How can one small protein grip a surface that is both oily and charged? The site considered here, on a death-on-curing family toxin from a type II toxin-antitoxin system of Bacteroidota, is mostly helical and mixes aromatic and aliphatic side chains with acidic and basic ones. A binder gains by shielding the oily groups from water, but pays for any charge it buries without a partner.

The target sequence is: MFSLEDVILYHDKAIELYGGSRGIRDYGLLDAALHRPWQTFGGEDLYPGCFEKAAAIAESVILNHPFIDGNKRTAFLLCEALLENSNYTINEETDVIYDFLIGYLWEN

The starting binder, a nanobody, is: QVQLVESGGGLVQPGRSLRLSCAASGYTDGLPRMAWYRQAPGKQRELVASIYMLGTAYYADSVKGRFTISRDNGKNTVYLQMNSLKPEDTAVYYCNVLSSKYWGQGTQVTVSS

Structure prediction before any mutation:
């Protein structure tokens, strides 16, 4: 699970790499976004796999717009970070799945 | 729309090096995974290397140890440093973003005596 500090660090990284203004526009919406991947219903994960969790946090950051700037960039970095933290081996098959997820988020 | 322009291809002797560049323009929110593919005559297009926003890279077995992918996020540019080139590396090299979505026109690399 990402802490608030982790998500802010990735936001700072996104601004460092690509420019823009640092800052949180809405802490409540940020808190909601960072917790969504680990939500449960009836004791079961709503997002059981690492790609589902990556999609959930990325989509929530994009839609909730919790930062002043760099929400989409931050979402993509969080997606990458979540997959890396899941001990998922990066290879040709996972690249395809990643691109499918990011392609949807990129265009919307 | 993302536009990709490759450069740096050419004719070289075996054992030599080339550096390919791909400049991306259009959408400015930072590009996600960027990749190099290649297609030799009569063969299917194959992944050569890819690199993620945070710098993690993947390499096909046939190029591992000889090729290095890198990116300059501020310029939305990806590079492929190709060392110890072999005739088998002869192909058109394509820059790619989002798998099947955005492709460059390709740059020819020919490795021949």
């Amino acid at each position: 699970m990402f802490s608030l500090e982790d998500v802010i660090l990735y936001h700072d990284k996104a601004i460092e790499l690509y420019g823009g203004s640092r800052g949180i526009r809405d802490y409540g919406l940020l808190d909601a976004a960072l917790h969504r991947p680990w939500q449960t219903f009836g004791g079961e994960d709503l997002y059981p796999g690492c790609f589902e969790k990556a999609a959930a946090i990325a989509e929530s950051v994009i839609l909730n717009h919790p930062f002043i700037d760099g929400n989409k960039r931050t979402a993509f970095l969080l997606c990458e970070a979540l997959l890396e933290n899941s001990n998922y081996t990066i290879n040709e098959e996972t690249d395809v799945i990643y691109d499918f997820l990011i392609g949807y988020l990129w265009e919307n | 729309q993302v536009q990709l322009v490759e450069s740096g291809g050419g004719l070289v002797q075996p054992g030599r090096s080339l550096r390919l560049s791909c400049a991306a323009s259009g959408y400015t929110d930072g590009l996600p995974r960027m990749a190099w593919y290649r297609q030799a005559p009569g063969k299917q297009r194959e992944l050569v290397a890819s690199i993620y926003m945070l710098g993690t890279a993947y390499y096909a077995d046939s190029v591992k140890g000889r090729f290095t992918i890198s990116r300059d996020n501020g310029k939305n540019t990806v590079y492929l440093q190709m060392n110890s080139l072999k005739p088998e590396d002869t192909a058109v090299y394509y820059c790619n973003v989002l798998s099947s979505k955005y492709w460059g026109q390709g740059t020819q690399v020919t490795v021949s005596s």

All structures and binding effects here are model predictions, not experimental findings. Numbering runs sequentially along each chain, rather than by an antibody scheme. Target residues are always marked as such, and the rest belong to the binder. Each mutant is made from, and compared with, the parent sequence, meaning the best design so far.

The first mutant carries Y52G. In CDR2, Y52 lies against target E80, I90, D95 and Y98 and hydrogen-bonds to target D95. Is this a predicted improvement or a regression?

Result: A regression, so the parent stays. Glycine only grazes target E80, and S50 also loses its hydrogen bond to target D95, although Y37 gains one. Removing the ring probably leaves this hollow unfilled.

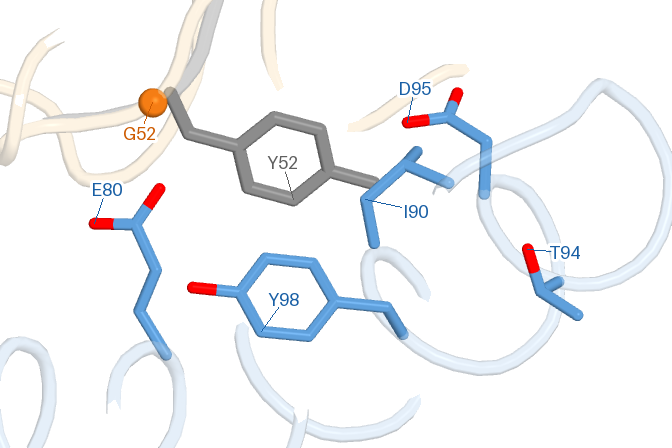
Y52G beside target E80, I90, D95 and Y98, with the old side chain gray, the new one orange and target residues blue. Each close-up shows one of several predicted models, with close polar atoms joined by dashes; the text follows the consensus of the predictions, so the two can differ.

S99, in CDR3, hydrogen-bonds to target D99 through both backbone and side chain. Does S99R reduce predicted binding?

Result: No, it holds, and serine is kept. Despite their opposite charges, arginine hardly reaches target D99, and K101 loses its salt bridge to target E107. New packing by L54 and L98 may compensate.

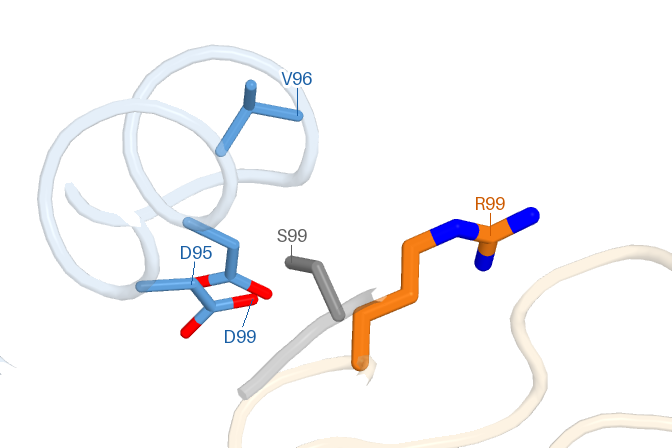
S99R near target D95, V96 and D99.

The next mutant combines G30S, R33Y and K101S. In CDR1, G30 skims target Y18, R73, F76 and W106, while R33 forms salt bridges with target D95 and D99. In CDR3, K101 pairs with target E107. Would predicted binding suffer?

Result: Yes, severely, and the parent stays. No reliable bound structure emerges. Removing two positive charges that face acids is a plausible cause, but the substitutions cannot be judged separately.

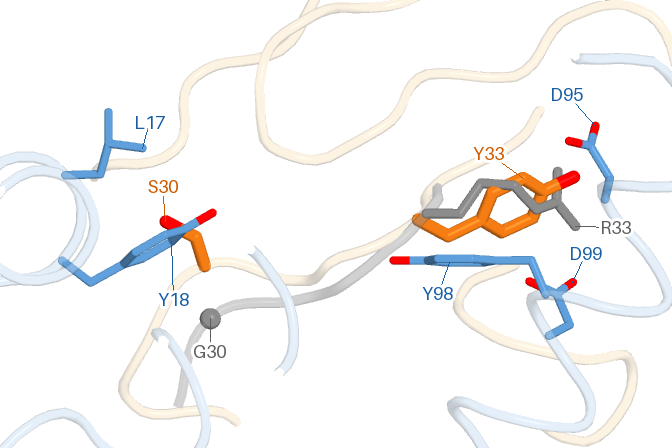
R33Y and G30S overlaid on the parent's pose, with target L17, Y18, D95, Y98 and D99.

V97, in CDR3, has no lasting contact with the target. Is the V97F mutant predicted to bind more tightly or more loosely?

Result: More tightly, and it becomes the parent sequence. Phenylalanine reaches target I102 and W106, while P32 gains contact with target F76 and D29 with target R73. The larger ring likely covers hydrophobic surface that valine cannot reach.

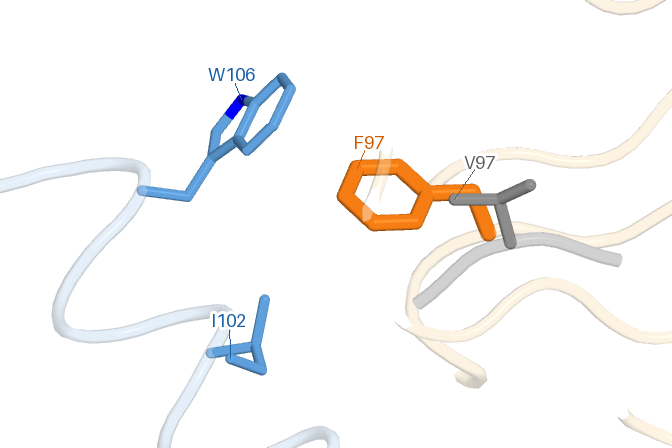
V97F beside target I102 and W106.

S99 still makes both its hydrogen bonds to target D99. Where does S99H stand against the parent in predicted binding?

Result: Level with it, so serine remains. Histidine keeps the backbone bond and rests against target D99, suggesting that the serine hydroxyl is dispensable.

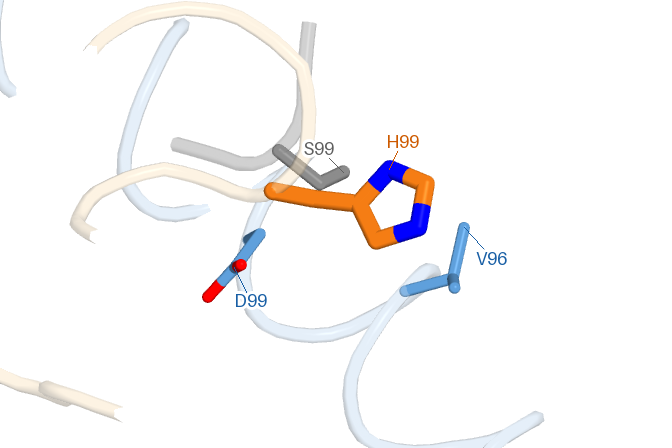
S99H near target V96 and D99.

Y27, in CDR1, leans on target W106. Is Y27N a predicted improvement or a regression?

Result: Neither; it performs on par and is not kept. Asparagine only brushes target W106, and R33 settles against target D99. This particular aromatic contact seems to add little.

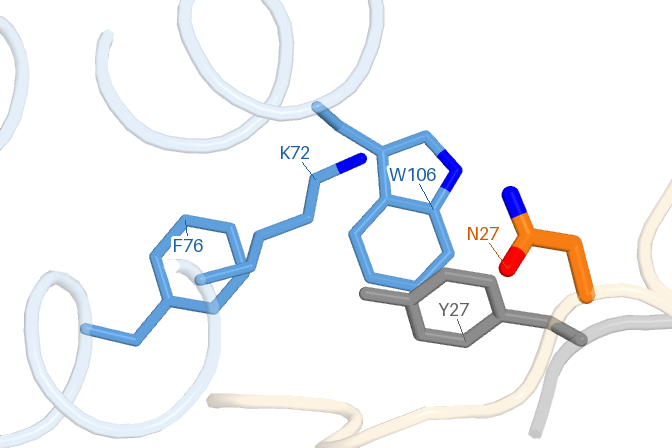
Y27N near target K72, F76 and W106.

Now G30S, F97V and K101S come together. G30 skims target Y18, R73 and F76, F97 covers target I102 and W106, and K101 pairs with target E107. Does this set reduce predicted binding?

Result: Yes, so the parent stays. S30 meets target Y18 and R73, but V97 has no stable contact and S101 cannot form the salt bridge. Undoing the earlier gain at 97 could explain the drop, though the other substitutions may contribute.

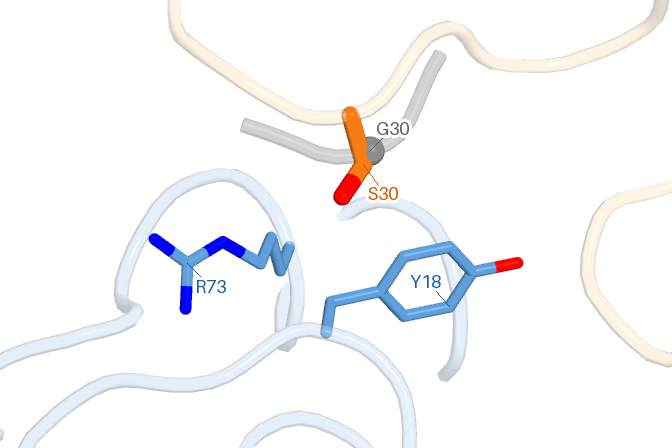
G30S beside target Y18 and R73.

Y52 sits among target E80, I90, D95 and Y98, hydrogen-bonded to the aspartate. Would predicted binding suffer with Y52R?

Result: No, it holds steady, and tyrosine remains. Arginine still lies against target E80, I90 and Y98, forms a salt bridge with target D95 and hydrogen-bonds to target Y88. Set beside glycine, this suggests that the position needs bulk and a hydrogen-bond donor, though not necessarily a ring.

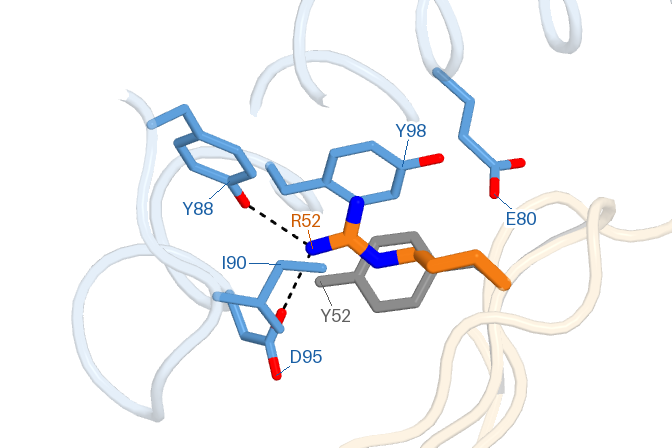
Y52R among target E80, Y88, I90, D95 and Y98.

G30 makes only glancing contact with target Y18, R73 and F76. Is the G30D mutant predicted to bind more tightly or more loosely?

Result: More loosely, so glycine stays. Aspartate meets target Y18 and forms a salt bridge with target R73, but neighboring D29 loses its own bridge to that arginine. One ion pair merely replaces another, perhaps at a cost to the loop's shape.

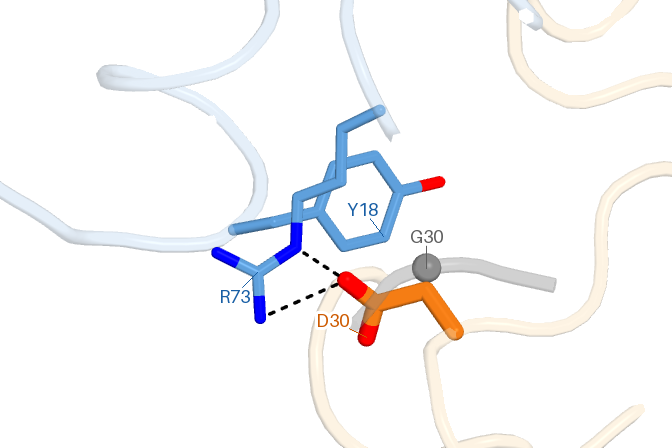
G30D beside target Y18 and R73.

Back in CDR3, S99 retains its two hydrogen bonds to target D99. Where does S99K stand in predicted binding?

Result: Far ahead of the parent, which it replaces. Lysine keeps only the backbone bond; elsewhere, R33 gains packing on target D99 and M53 on target R73, while L47 leaves target E92. These contacts do not explain so large a gain. Attraction to nearby acids may help, but arginine brought no benefit in the starting design, so charge alone is an incomplete answer.

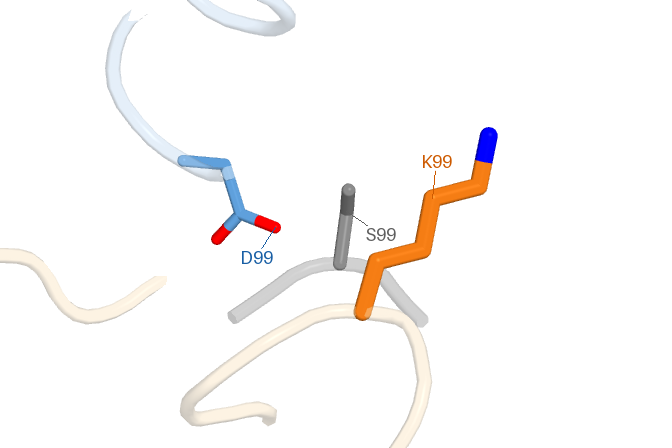
S99K beside target D99.

L98, in CDR3, nestles against target I102, G103 and W106. Is L98N a predicted improvement or a regression?

Result: A regression, and leucine stays. Asparagine hydrogen-bonds to the backbone of target D99 but gives up that packing. Although similar in size, an amide is probably too polar for this patch.

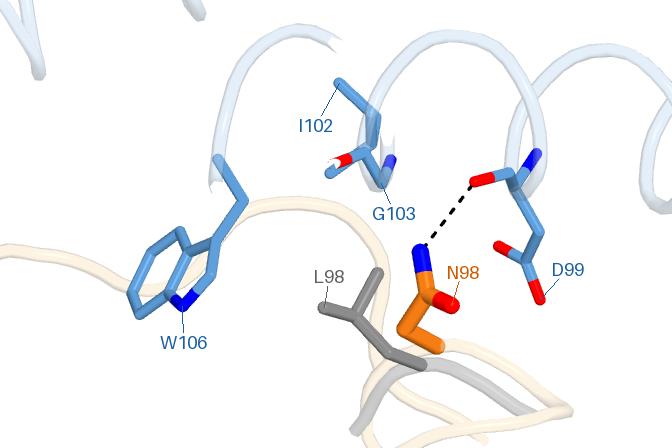
L98N near target D99, I102, G103 and W106.

The following mutant joins Y52W, A57T and L98N. Y52 lies against target E80, I90 and Y98 and hydrogen-bonds to target D95, A57 in CDR2 has no regular contact, and L98 covers target I102, G103 and W106. Does the combination reduce predicted binding?

Result: No, it holds, and the parent is unchanged. W52 keeps tyrosine's contacts and adds target L83, while T57 and N98 only graze the target. T56 gains hydrogen bonds to target E80, though M53 loses packing. Since L98N alone is harmful, the two CDR2 substitutions together appear to offset it.

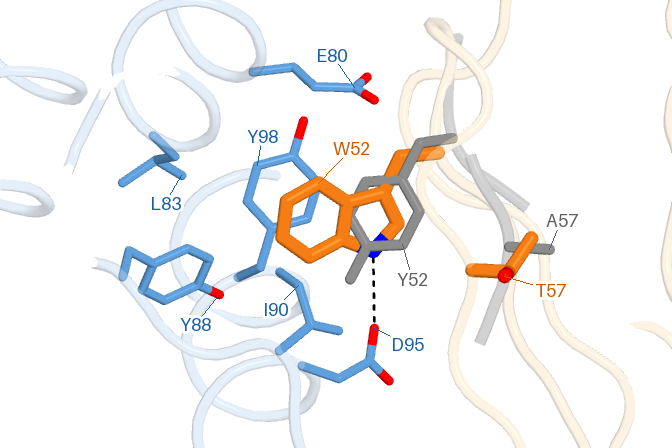
Y52W and A57T with target E80, L83, Y88, I90, D95 and Y98.

F97 rests on target I102 and W106. Would predicted binding suffer with F97S?

Result: Yes, greatly, and phenylalanine stays. The mutant has no dependable bound pose. Serine is smaller and more polar than even the original valine, which fits a need for hydrophobic bulk here.

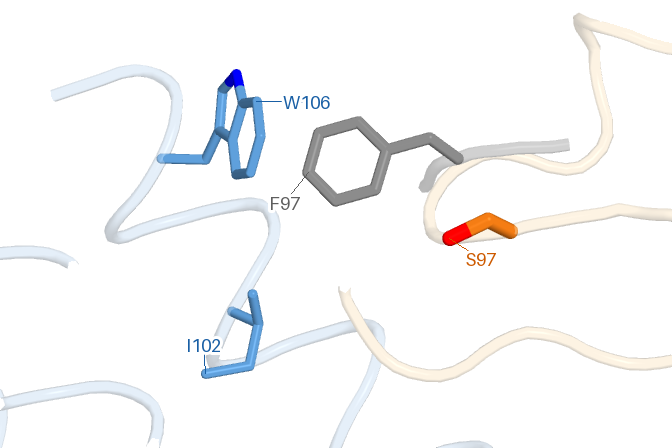
F97S with target I102 and W106.

Y27 still leans on target W106. Is the Y27M mutant predicted to bind more tightly or more loosely?

Result: Much more loosely, so it is dropped. Methionine still touches target W106, but L31 loses that contact and D29 shifts its salt bridge from target R73 to target K72. Because asparagine is tolerated in an earlier parent, a rearranged CDR1 is a likelier cause than loss of the ring.

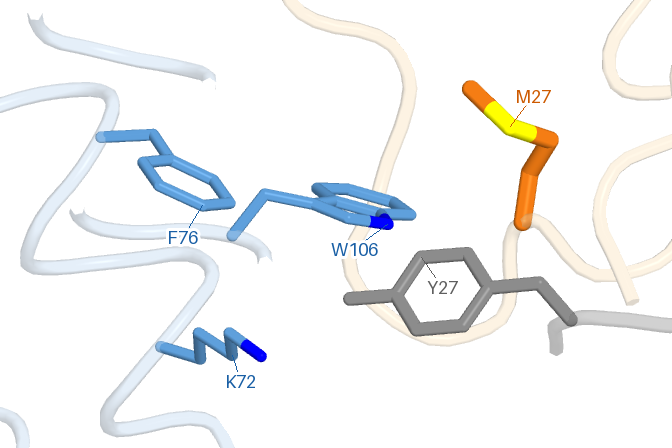
Y27M near target K72, F76 and W106.

Y102, at the end of CDR3, makes only light contact with target W106. Where does Y102R stand in predicted binding?

Result: Far behind the parent, which stays. Arginine finds no stable partner, F97 loses target I102, and contacts shift around P32 and R33. The tyrosine may support the binding loops, since its direct contact seems too slight to explain the drop.

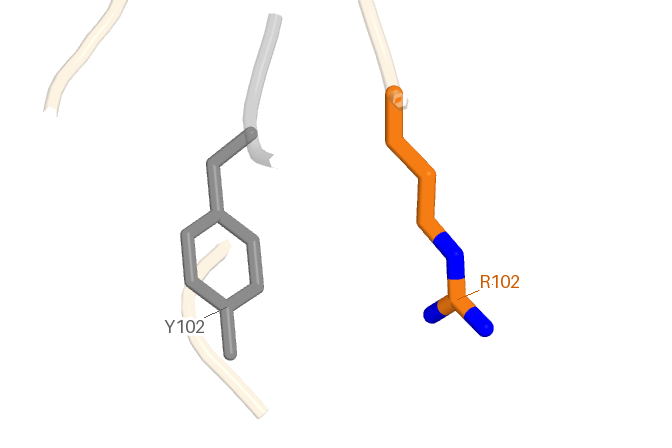
Y102R with the parent binder overlaid on the mutant's pose, and no target residue near enough to draw.

Consider Y27N, Y52W and A57T together. Y27 touches target W106, Y52 contacts target E80, I90, D95 and Y98, and A57 has no regular partner. Is this a predicted improvement or a regression?

Result: An improvement, and all three enter the parent sequence. W52 extends to target L83 and Y88 while keeping the hydrogen bond to target D95, and T56 hydrogen-bonds to target E80. N27 and T57 make only slight contact. Fuller packing by tryptophan is a reasonable explanation, but no mutant isolates it.

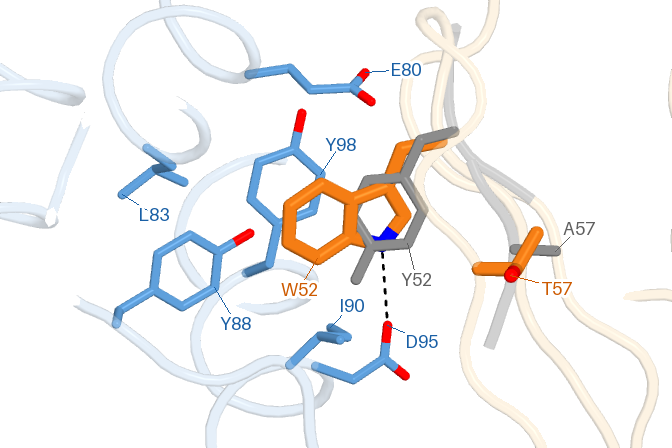
Y52W and A57T among target E80, L83, Y88, I90, D95 and Y98.

P32, in CDR1, fits against target F76, I102 and W106. Does P32I reduce predicted binding?

Result: Yes, sharply, so proline stays. Isoleucine trades target W106 for target Y98, and W52, M53 and F97 each lose a packing partner. Proline's compact, rigid ring probably sets a loop shape that another hydrophobic residue cannot simply copy.

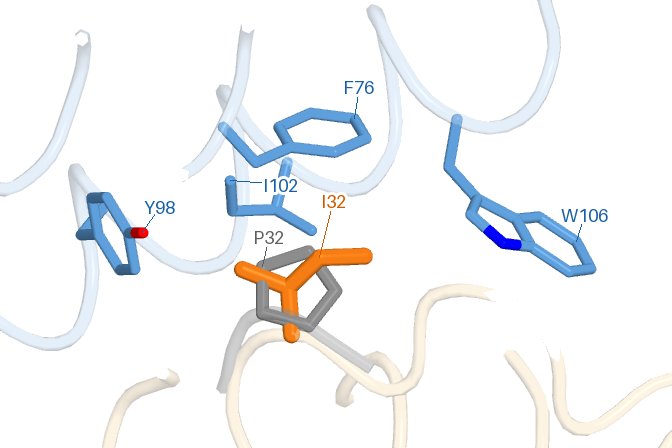
P32I among target F76, Y98, I102 and W106.

L54, in CDR2, lies against target K13, L77, E80 and A81, and its backbone hydrogen-bonds to target E80. Would predicted binding suffer with L54I?

Result: Yes, and leucine stays. Of those partners, isoleucine keeps only target E80, and T56 loses its backbone bond to that glutamate. Branching closer to the backbone likely spoils the fit, even at equal size.

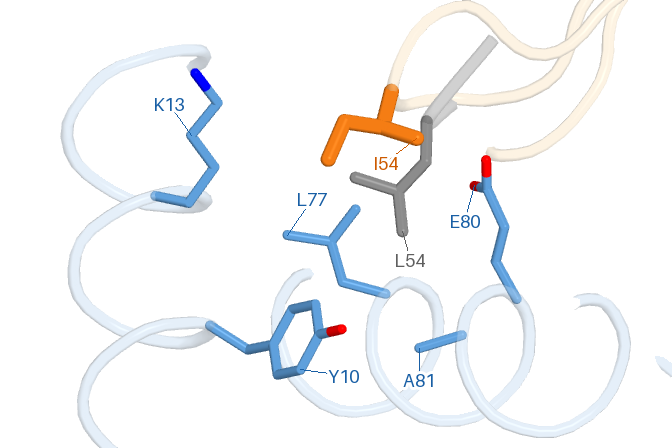
L54I near target Y10, K13, L77, E80 and A81.

The best design overall carries Y27N, Y52W, A57T, V97F and S99K. It is predicted to bind far better than the start, with a confidently modelled interface.

Its sequence is: QVQLVESGGGLVQPGRSLRLSCAASGNTDGLPRMAWYRQAPGKQRELVASIWMLGTTYYADSVKGRFTISRDNGKNTVYLQMNSLKPEDTAVYYCNFLKSKYWGQGTQVTVSS

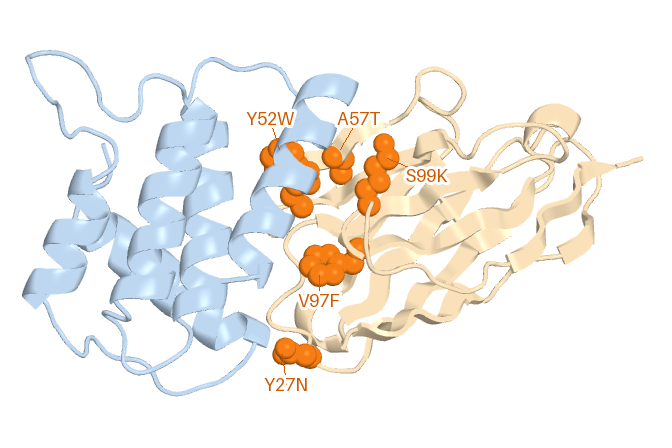
The final complex, with the target pale blue, the binder pale orange and side chains that differ from the start as orange spheres.

What does this target want from a binder? The predictions favor hydrophobic cover over target I102 and W106, supplied by F97, L98 and P32. They favor a large hydrogen-bond donor at 52, facing target I90, D95 and Y98, and leucine at 54, with the CDR2 backbone bonded to target E80. Along the acidic edge, R33 pairs with target D95 and D99 and K101 with target E107, although neither is tested alone. Lysine is the preferred residue tried at 99, for reasons that remain unclear.

The predictions discourage glycine at 52, small polar side chains at 97 or 98, aspartate at 30, and isoleucine at 32 or 54. They also warn against methionine at 27 and arginine at 102, which appear to disturb neighboring contacts. On this surface, a new salt bridge or hydrogen bond seems worth little if it displaces contacts that already fit.